User: How does a nanobody grip a site where greasy side chains sit among charged ones, along strands whose backbone offers hydrogen bonds? The target is a transcriptional regulator.

Target: MSPAKPRADKASAPAPDMAPVFFALGDKTRLQLIAALCVGGVFSIAQLTANTALTRQAVTKHLQVLADAGLVKDLKIGRERLWQFEPQQLDEARRTLELIARQWDQALGRFKLAMEKN

Starting nanobody: EVQLLESGGGEVQPGGSLRLSCAASGFTISKSTVSWYRQAPGKQREWVSVIFGSGVIKYAESVKGRFTISRDNAKNTLYLQMSSLRAEDTAVYYCAKYDTYRPGSNKLYWGQGTLVTVKP

Backbone model:
């Protein structure tokens, strides 16, 4: 007796763990820092701090959370350490949400079909 | 493989101008952070200018208003237009690509350099 379901394990690879990215995005201050960097800004901590009501230490802490999630990157340019936005991880977060939405749409379609049968 | 090849160095009088070129292969300049550095005899290599993939440009204070970084994306080439040259600008000039592959990396890929001599 064979269960007959196709084996999907050969064709599938595990999706990257996106939980740290969504955790890093789930903060109002970190979204504001990303917004500042996304508009083409490359800034020192002093420059980012000047545009917020936060201390330099607090801005540094938030940037490290974003960097650990791959959302920003620091570069040493001359004697300054400058920060820039890394769009690839945000693109992956968008793609992850699109996949979840597609699964929900498929489930909703099966539910709608079941409701139409008696 | 990342490769960088500088050219355009030479001798020039004070107040003169030169344009340096850096031909790149193995990566796309328009998507990369690329920079110019220089090393005068007996001194440490120092940063001169940078252009980010976004197009943002920054200069070292000692060269602001005199040097202009630019790129030609069709030729995959980085330029440094130097004007109002001074004796202290005498150095070997290096093109560099910043490694953005890994978070937190500060590794640079270097060209071989081109010599600029400003004769007193």
């Amino acid at each position: 007796m064979s269960p007959a379901k196709p084996r999907a394990d050969k064709a599938s690879a595990p999706a990257p763990d996106m939980a740290p990215v969504f955790f890093a995005l789930g903060d109002k201050t970190r979204l504001q820092l990303i917004a500042a960097l996304c508009v083409g800004g490359v800034f020192s901590i002093a420059q980012l701090t000047a545009n917020t009501a936060l201390t330099r230490q607090a801005v540094t802490k938030h940037l490290q959370v974003l960097a650990d999630a791959g959302l920003v990157k620091d570069l040493k340019i001359g004697r300054e350490r400058l920060w820039q936005f890394e769009p690839q991880q945000l693109d992956e977060a968008r793609r992850t949400l699109e996949l979840i939405a597609r699964q929900w749409d498929q489930a909703l379609g099966r539910f709608k079909l079941a409701m139409e049968k008696n | 493989e990342v490769q960088l090849l500088e050219s355009g160095g030479g001798e020039v009088q004070p107040g003169g101008s030169l344009r340096l070129s850096c031909a790149a292969s193995g990566f796309t300049i328009s998507k990369s952070t690329v920079s110019w550095y220089r090393q005068a005899p007996g001194k440490q290599r120092e940063w001169v200018s940078v252009i980010f993939g976004s197009g943002v440009i920054k200069y070292a204070e000692s060269v602001k208003g005199r040097f202009t970084i630019s790129r030609d994306n069709a030729k995959n080439t980085l330029y440094l237009q130097m004007s109002s040259l001074r004796a202290e600008d005498t150095a070997v000039y290096y093109c560099a690509k910043y490694d953005t592959y890994r978070p937190g990396s500060n590794k640079l890929y270097w060209g071989q350099g081109t010599l600029v001599t400003v004769k007193p």

Model: It has to cover the hydrophobic groups while leaving polar ones a partner or access to water. All structures and binding effects here are computed, not measured. Numbering is sequential along each chain, with no antibody scheme.

Initially, the binder's Thr33, Tyr98 and Thr100 surround target Leu75, its Trp47, Val50 and Phe52 meet target Ile77, and its Phe52, Val56 and Lys58 cover target Val42. In the binder's CDR3 loop, Asn106 hydrogen-bonds to the backbone of target Lys76.

User: True or false: S105Y would cost the binder some binding.

Model: False; it gains predicted binding and becomes the running best. Binder Ser105 only grazes target Lys73, Asp74 and Leu75, and tyrosine finds no lasting contact. The benefit may be indirect, since neighboring Asn106 now bonds to the backbone of target Asp74 and rests against Leu75.

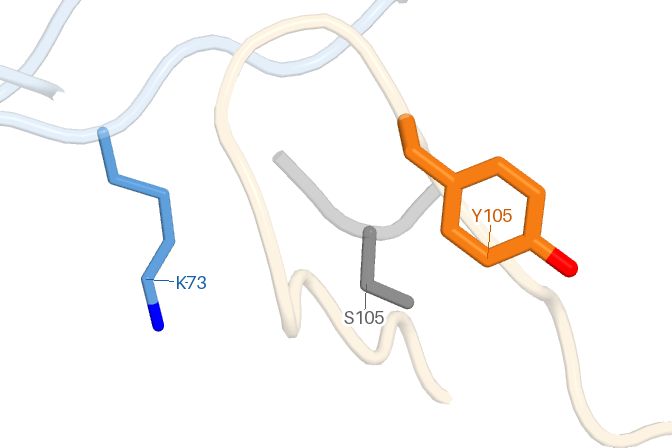
S105Y near target Lys73, with the old side chain gray, the new one orange and target residues blue. Each close-up shows one of several predicted models, with close polar atoms joined by dashes; the text goes by what most predictions agree on, which may be fewer bonds.

User: What's the binding verdict on T100Q?

Model: Indifferent: no real predicted change, so threonine stays. In the running best, binder Thr100 skims target Lys73 through Leu75. Glutamine leans on Lys73 and hydrogen-bonds to Asp74, including its backbone. The cost of immobilizing and dehydrating a longer polar side chain may cancel those gains.

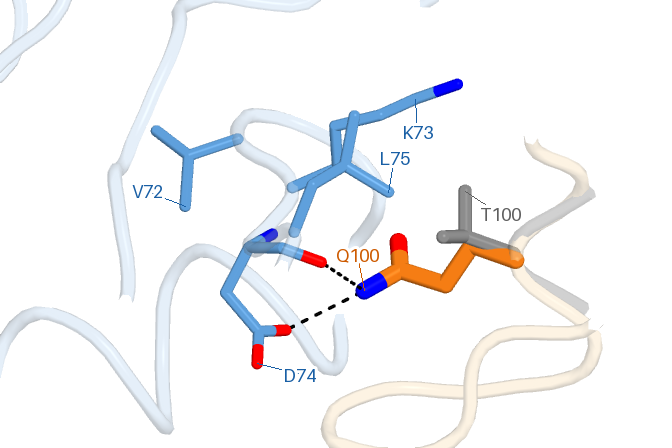
T100Q beside target Val72, Lys73, Asp74 and Leu75.

User: Quick question: do T100N, P103W and N106F together improve binding?

Model: No, predicted binding is far worse, and the mutant cannot be placed reliably. Before, binder Thr100 brushes the target strand, Pro103 meets target Ala67, and Asn106 bonds to the target backbone at Asp74 and Lys76. A phenylalanine side chain cannot make those bonds, though any of the three substitutions could be responsible.

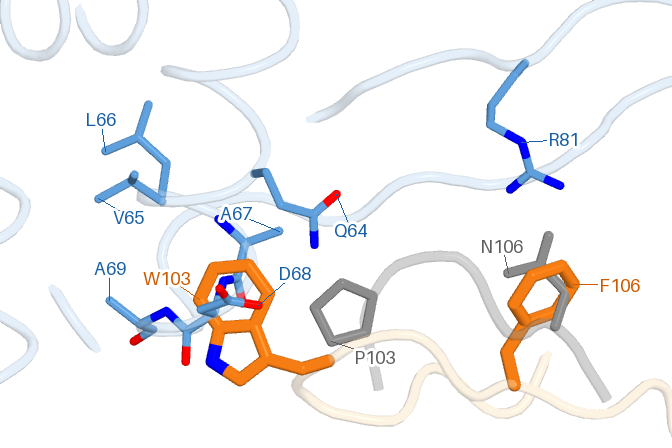
N106F and P103W laid onto the earlier pose, with target Gln64 through Ala69 and Arg81.

User: What does combining Y98L, T100F and N106H do to binding?

Model: It greatly weakens modelled binding, leaving no trustworthy pose. Binder Tyr98 normally covers target Leu75 and Ile77. This mutant removes that ring, enlarges the lightly engaged Thr100 and replaces the backbone-binding Asn106, so the causes cannot be separated.

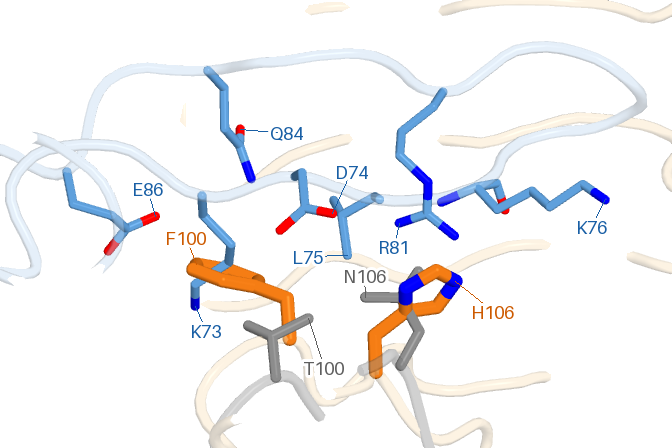
T100F and N106H laid onto the earlier pose, around target Lys73 through Lys76.

User: True or false: P103N would cost some binding.

Model: True, predicted binding is lost. Binder Pro103 sits against Ala67 on a target helix, whereas asparagine holds no consistent contact. Proline probably supplies a small nonpolar surface while stiffening CDR3.

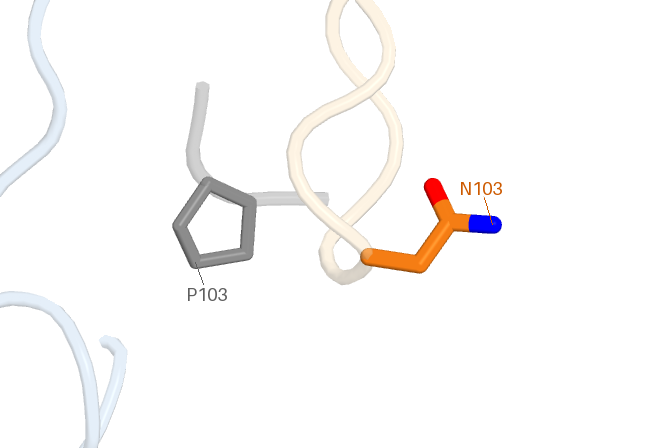
P103N, with the old binder laid onto the new pose and no target residue close enough to draw.

User: What's the verdict on V50L, Y98T and G104A together?

Model: Unfavorable: much weaker predicted binding, with no dependable placement. In the running best, binder Val50 and Tyr98 both touch target Ile77, and the backbone of binder Gly104 bonds to target Asp74. Reshaping that packing or adding a methyl group to the loop could each hurt.

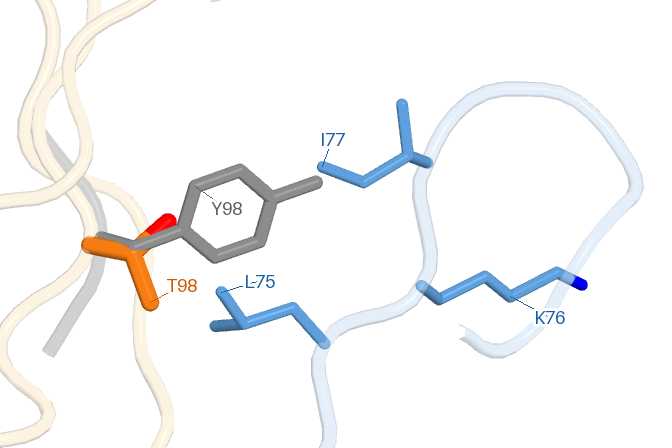
Y98T laid onto the earlier pose, beside target Leu75, Lys76 and Ile77.

User: Does G104R alone make it bind better?

Model: No, it is predicted to bind far worse, and its pose is uncertain. Binder Gly104 brings its backbone within bonding distance of target Asp74. Arginine might seem a natural partner for aspartate, but that close approach probably depends on glycine's small size or flexibility.

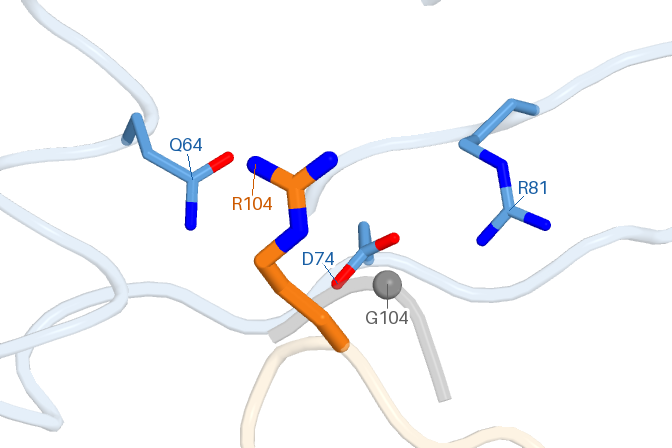
G104R laid onto the earlier pose, with target Gln64, Asp74 and Arg81.

User: What does T33L do to binding?

Model: It sharply weakens computed binding, and no convincing complex emerges. Thr33, in the binder's CDR1, lies against target Leu75. Leucine is greasier, but it is also longer and branches farther out, so it may not fit the space.

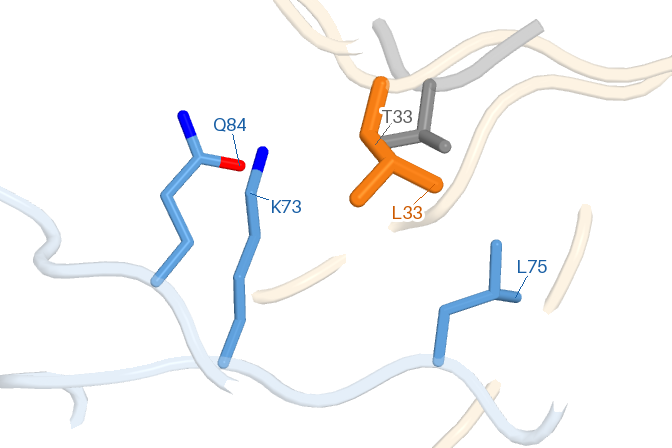
T33L beside target Lys73, Leu75 and Gln84.

User: True or false: N106R would cost some binding.

Model: True, and the predicted loss is large, with no reliable pose. Binder Asn106 touches target Leu75 and bonds to the backbone on either side. Its compact amide can both donate and accept hydrogen bonds, which probably suits this strand better than a long, charged donor.

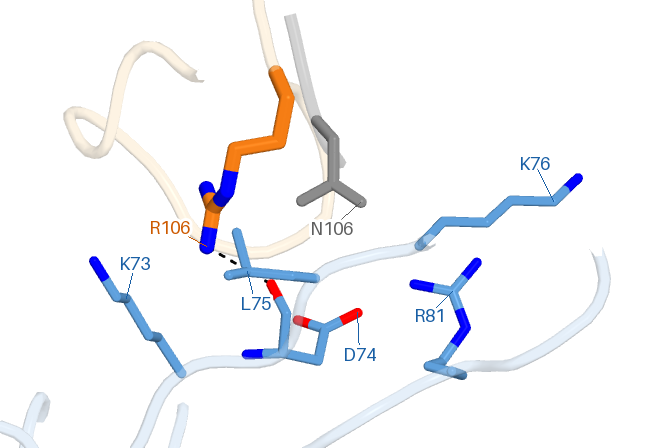
N106R with target Lys73 through Lys76 and Arg81.

User: What's the binding verdict on P103K?

Model: Unfavorable: weaker predicted binding. The binder trades proline's contact with target Ala67 for a glancing one with Asp68. Its Thr100 gains a backbone bond to target Lys73, but its Phe52 leaves target Leu75 and its Asn106 releases target Asp74. As with P103N, losing proline may loosen the loop.

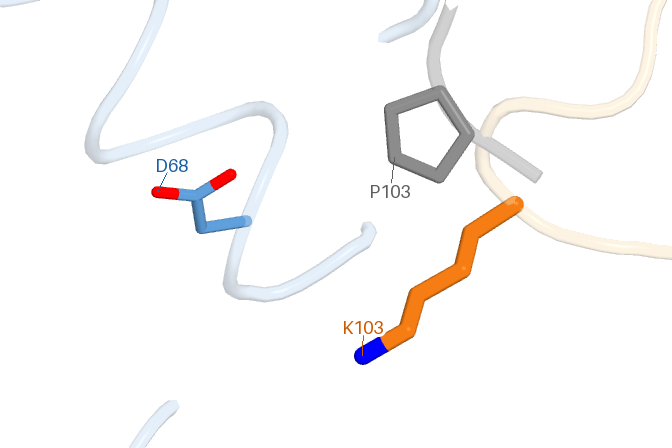
P103K near target Asp68, with the old binder laid onto the new pose.

User: Do F52Q, V56Y and N106H together make it bind better?

Model: No, expected binding falls steeply, and the placement is unresolved. The binder's Phe52 and Val56, in CDR2, normally cover target Val42. Making one polar and the other bulky could spoil that cover, but replacing binder Asn106 may matter as well.

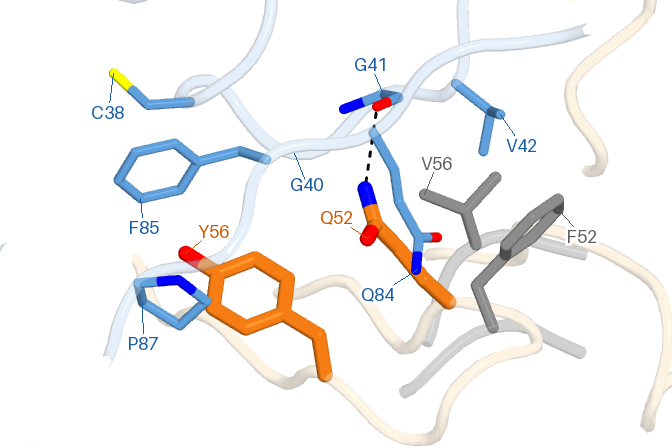
F52Q and V56Y among target residues including Gly40, Val42 and Gln84.

User: What does N106Q do to binding?

Model: It strengthens predicted binding and joins S105Y in the running best. Binder Gln106 gives up the bond to target Asp74, keeps the Leu75 contact and the Lys76 backbone bond, and now also lies against Lys76. An extra methylene seems to add packing while preserving the amide chemistry.

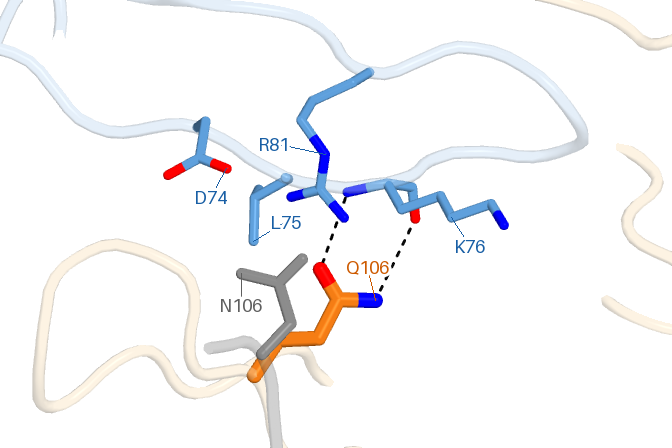
N106Q beside target Asp74, Leu75, Lys76 and Arg81.

User: True or false: T33I, V50T and V56A together would cost some binding.

Model: True, modelled binding drops. Binder Ile33 and Thr50 still meet target Leu75 and Ile77 respectively, but binder Ala56 scarcely reaches target Val42, which valine covered. The binder's Tyr98 and Gln106 also lose target Leu75. Thinner hydrophobic cover may outweigh new contacts from binder Phe52 to target Ile77 and binder Thr100 to target Lys73.

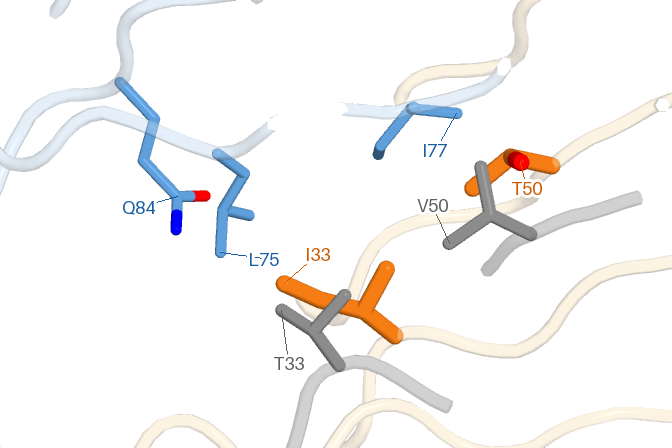
T33I and V50T with target Leu75, Ile77 and Gln84.

User: What's the verdict on F52G?

Model: Unfavorable: far weaker predicted binding, without a credible pose. Binder Phe52 spans target Val42 and Gln84. Glycine removes the whole side chain, probably leaving a gap and a floppier CDR2.

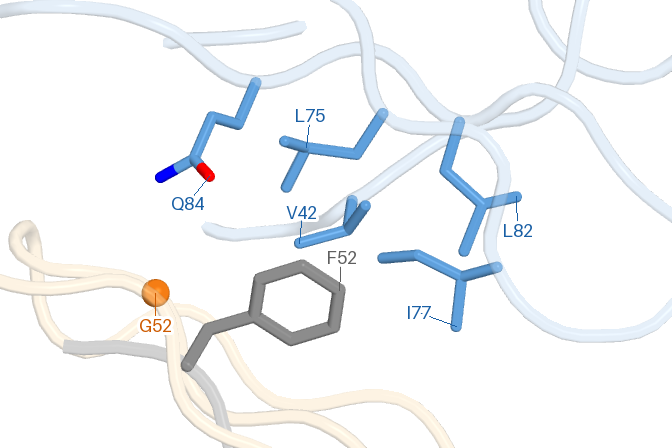
F52G with target Val42, Leu75, Ile77, Leu82 and Gln84.

User: Quick question: do K58F, Y98W and Q106I together improve binding?

Model: No, computed binding is much worse, and the new contacts cannot be established. Binder Lys58 normally lies across target Val42 and Leu82, and binder Tyr98 across target Leu75 and Ile77. Bulkier replacements may crowd these spots, while isoleucine lacks the amide that bonds to target Lys76.

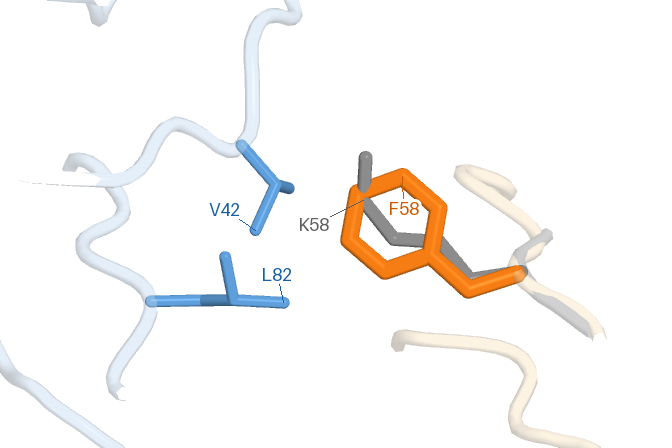
K58F laid onto the earlier pose, beside target Val42 and Leu82.

User: What does combining S32N, Y98H and L108D do?

Model: It strengthens predicted binding, and all three enter the running best. Binder His98 covers target Leu75 and Ile77 as tyrosine did, while binder positions 32 and 108 have no persistent contact before or after. The binder's framework Tyr37 gains a bond to the backbone of target Gly78. Its Thr100 shifts from target Leu75 to Lys73 and bonds to the Asp74 backbone. The binder may sit better along the strand, but no single substitution can take the credit.

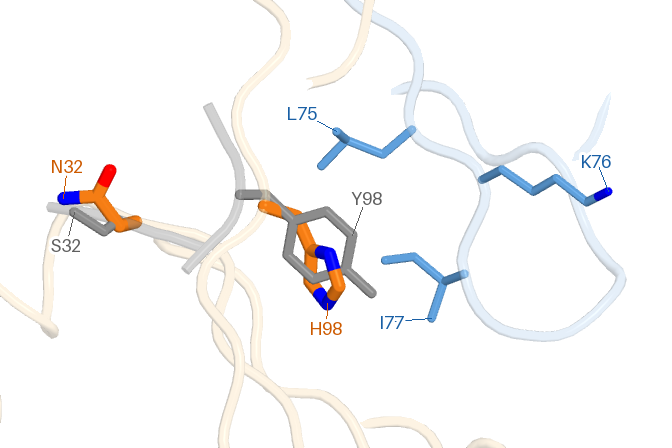
Y98H and S32N with target Leu75, Lys76 and Ile77.

User: True or false: K31R would cost some binding.

Model: False; predicted binding is retained, and lysine stays. Neither side chain at this CDR1 position engages the target steadily, and both are positive, which probably explains the indifference.

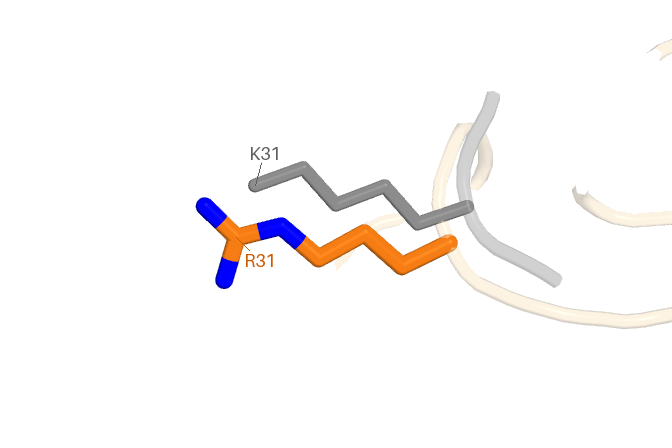
K31R, with no target residue close enough to draw.

User: What's the binding verdict on Q106R?

Model: Unfavorable: much weaker predicted binding. Binder Arg106 still touches target Leu75 but loses glutamine's bond to the Lys76 backbone. The binder's Thr33, Tyr37 and His98 also let go of target Leu75, Gly78 and Ile77 respectively, although its Pro103 gains target Asp68. Together with N106R, this suggests that a neutral amide here helps position the wider interface.

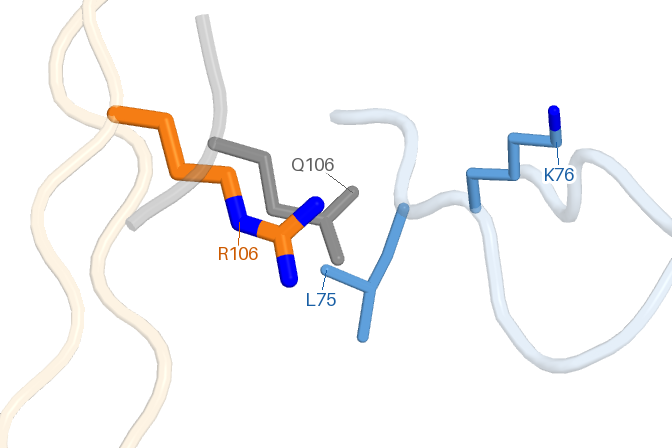
Q106R beside target Leu75 and Lys76.

User: Which design is best overall?

Model: The one carrying S32N, Y98H, S105Y, N106Q and L108D. Its predicted binding is far better than the starting design's, with moderate confidence in the modelled interface.

Final nanobody: EVQLLESGGGEVQPGGSLRLSCAASGFTISKNTVSWYRQAPGKQREWVSVIFGSGVIKYAESVKGRFTISRDNAKNTLYLQMSSLRAEDTAVYYCAKHDTYRPGYQKDYWGQGTLVTVKP

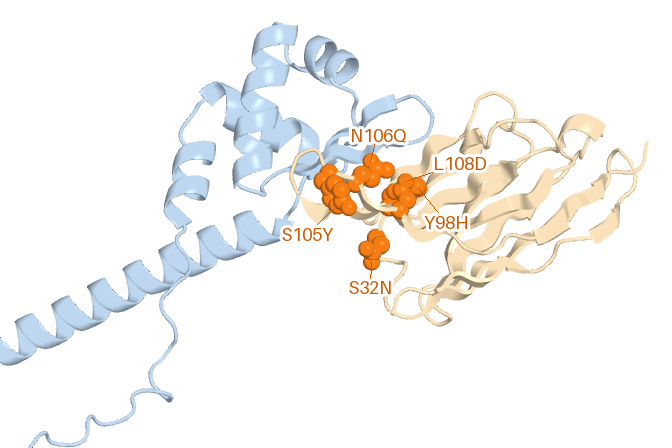
The final complex, with the target pale blue, the binder pale orange and side chains that differ from the start as orange spheres.

User: What does this target want from a binder?

Model: The predictions favor closely fitted cover over its hydrophobic residues, plus hydrogen bonds to its backbone. The binder's Thr33, Trp47, Val50 and His98 cover target Leu75 and Ile77, which suggests compact side chains at 33 and 50 and rings at 47 and 98. Target Val42 takes the binder's aromatic Phe52, nonpolar Val56 and long Lys58.

The binder's polar Tyr37, Thr100 and Gln106 bond to the target backbone at Gly78, Asp74 and Lys76. In CDR3, the predictions favor proline at 103, glycine at 104, tyrosine over serine at 105, and an amide at 106, preferably glutamine.

They disfavor arginine at 104 or 106, leucine at 33, and loss of the Pro103 or Phe52 ring. Mutants that change several contacting residues at once also fare poorly, though their individual substitutions remain unjudged.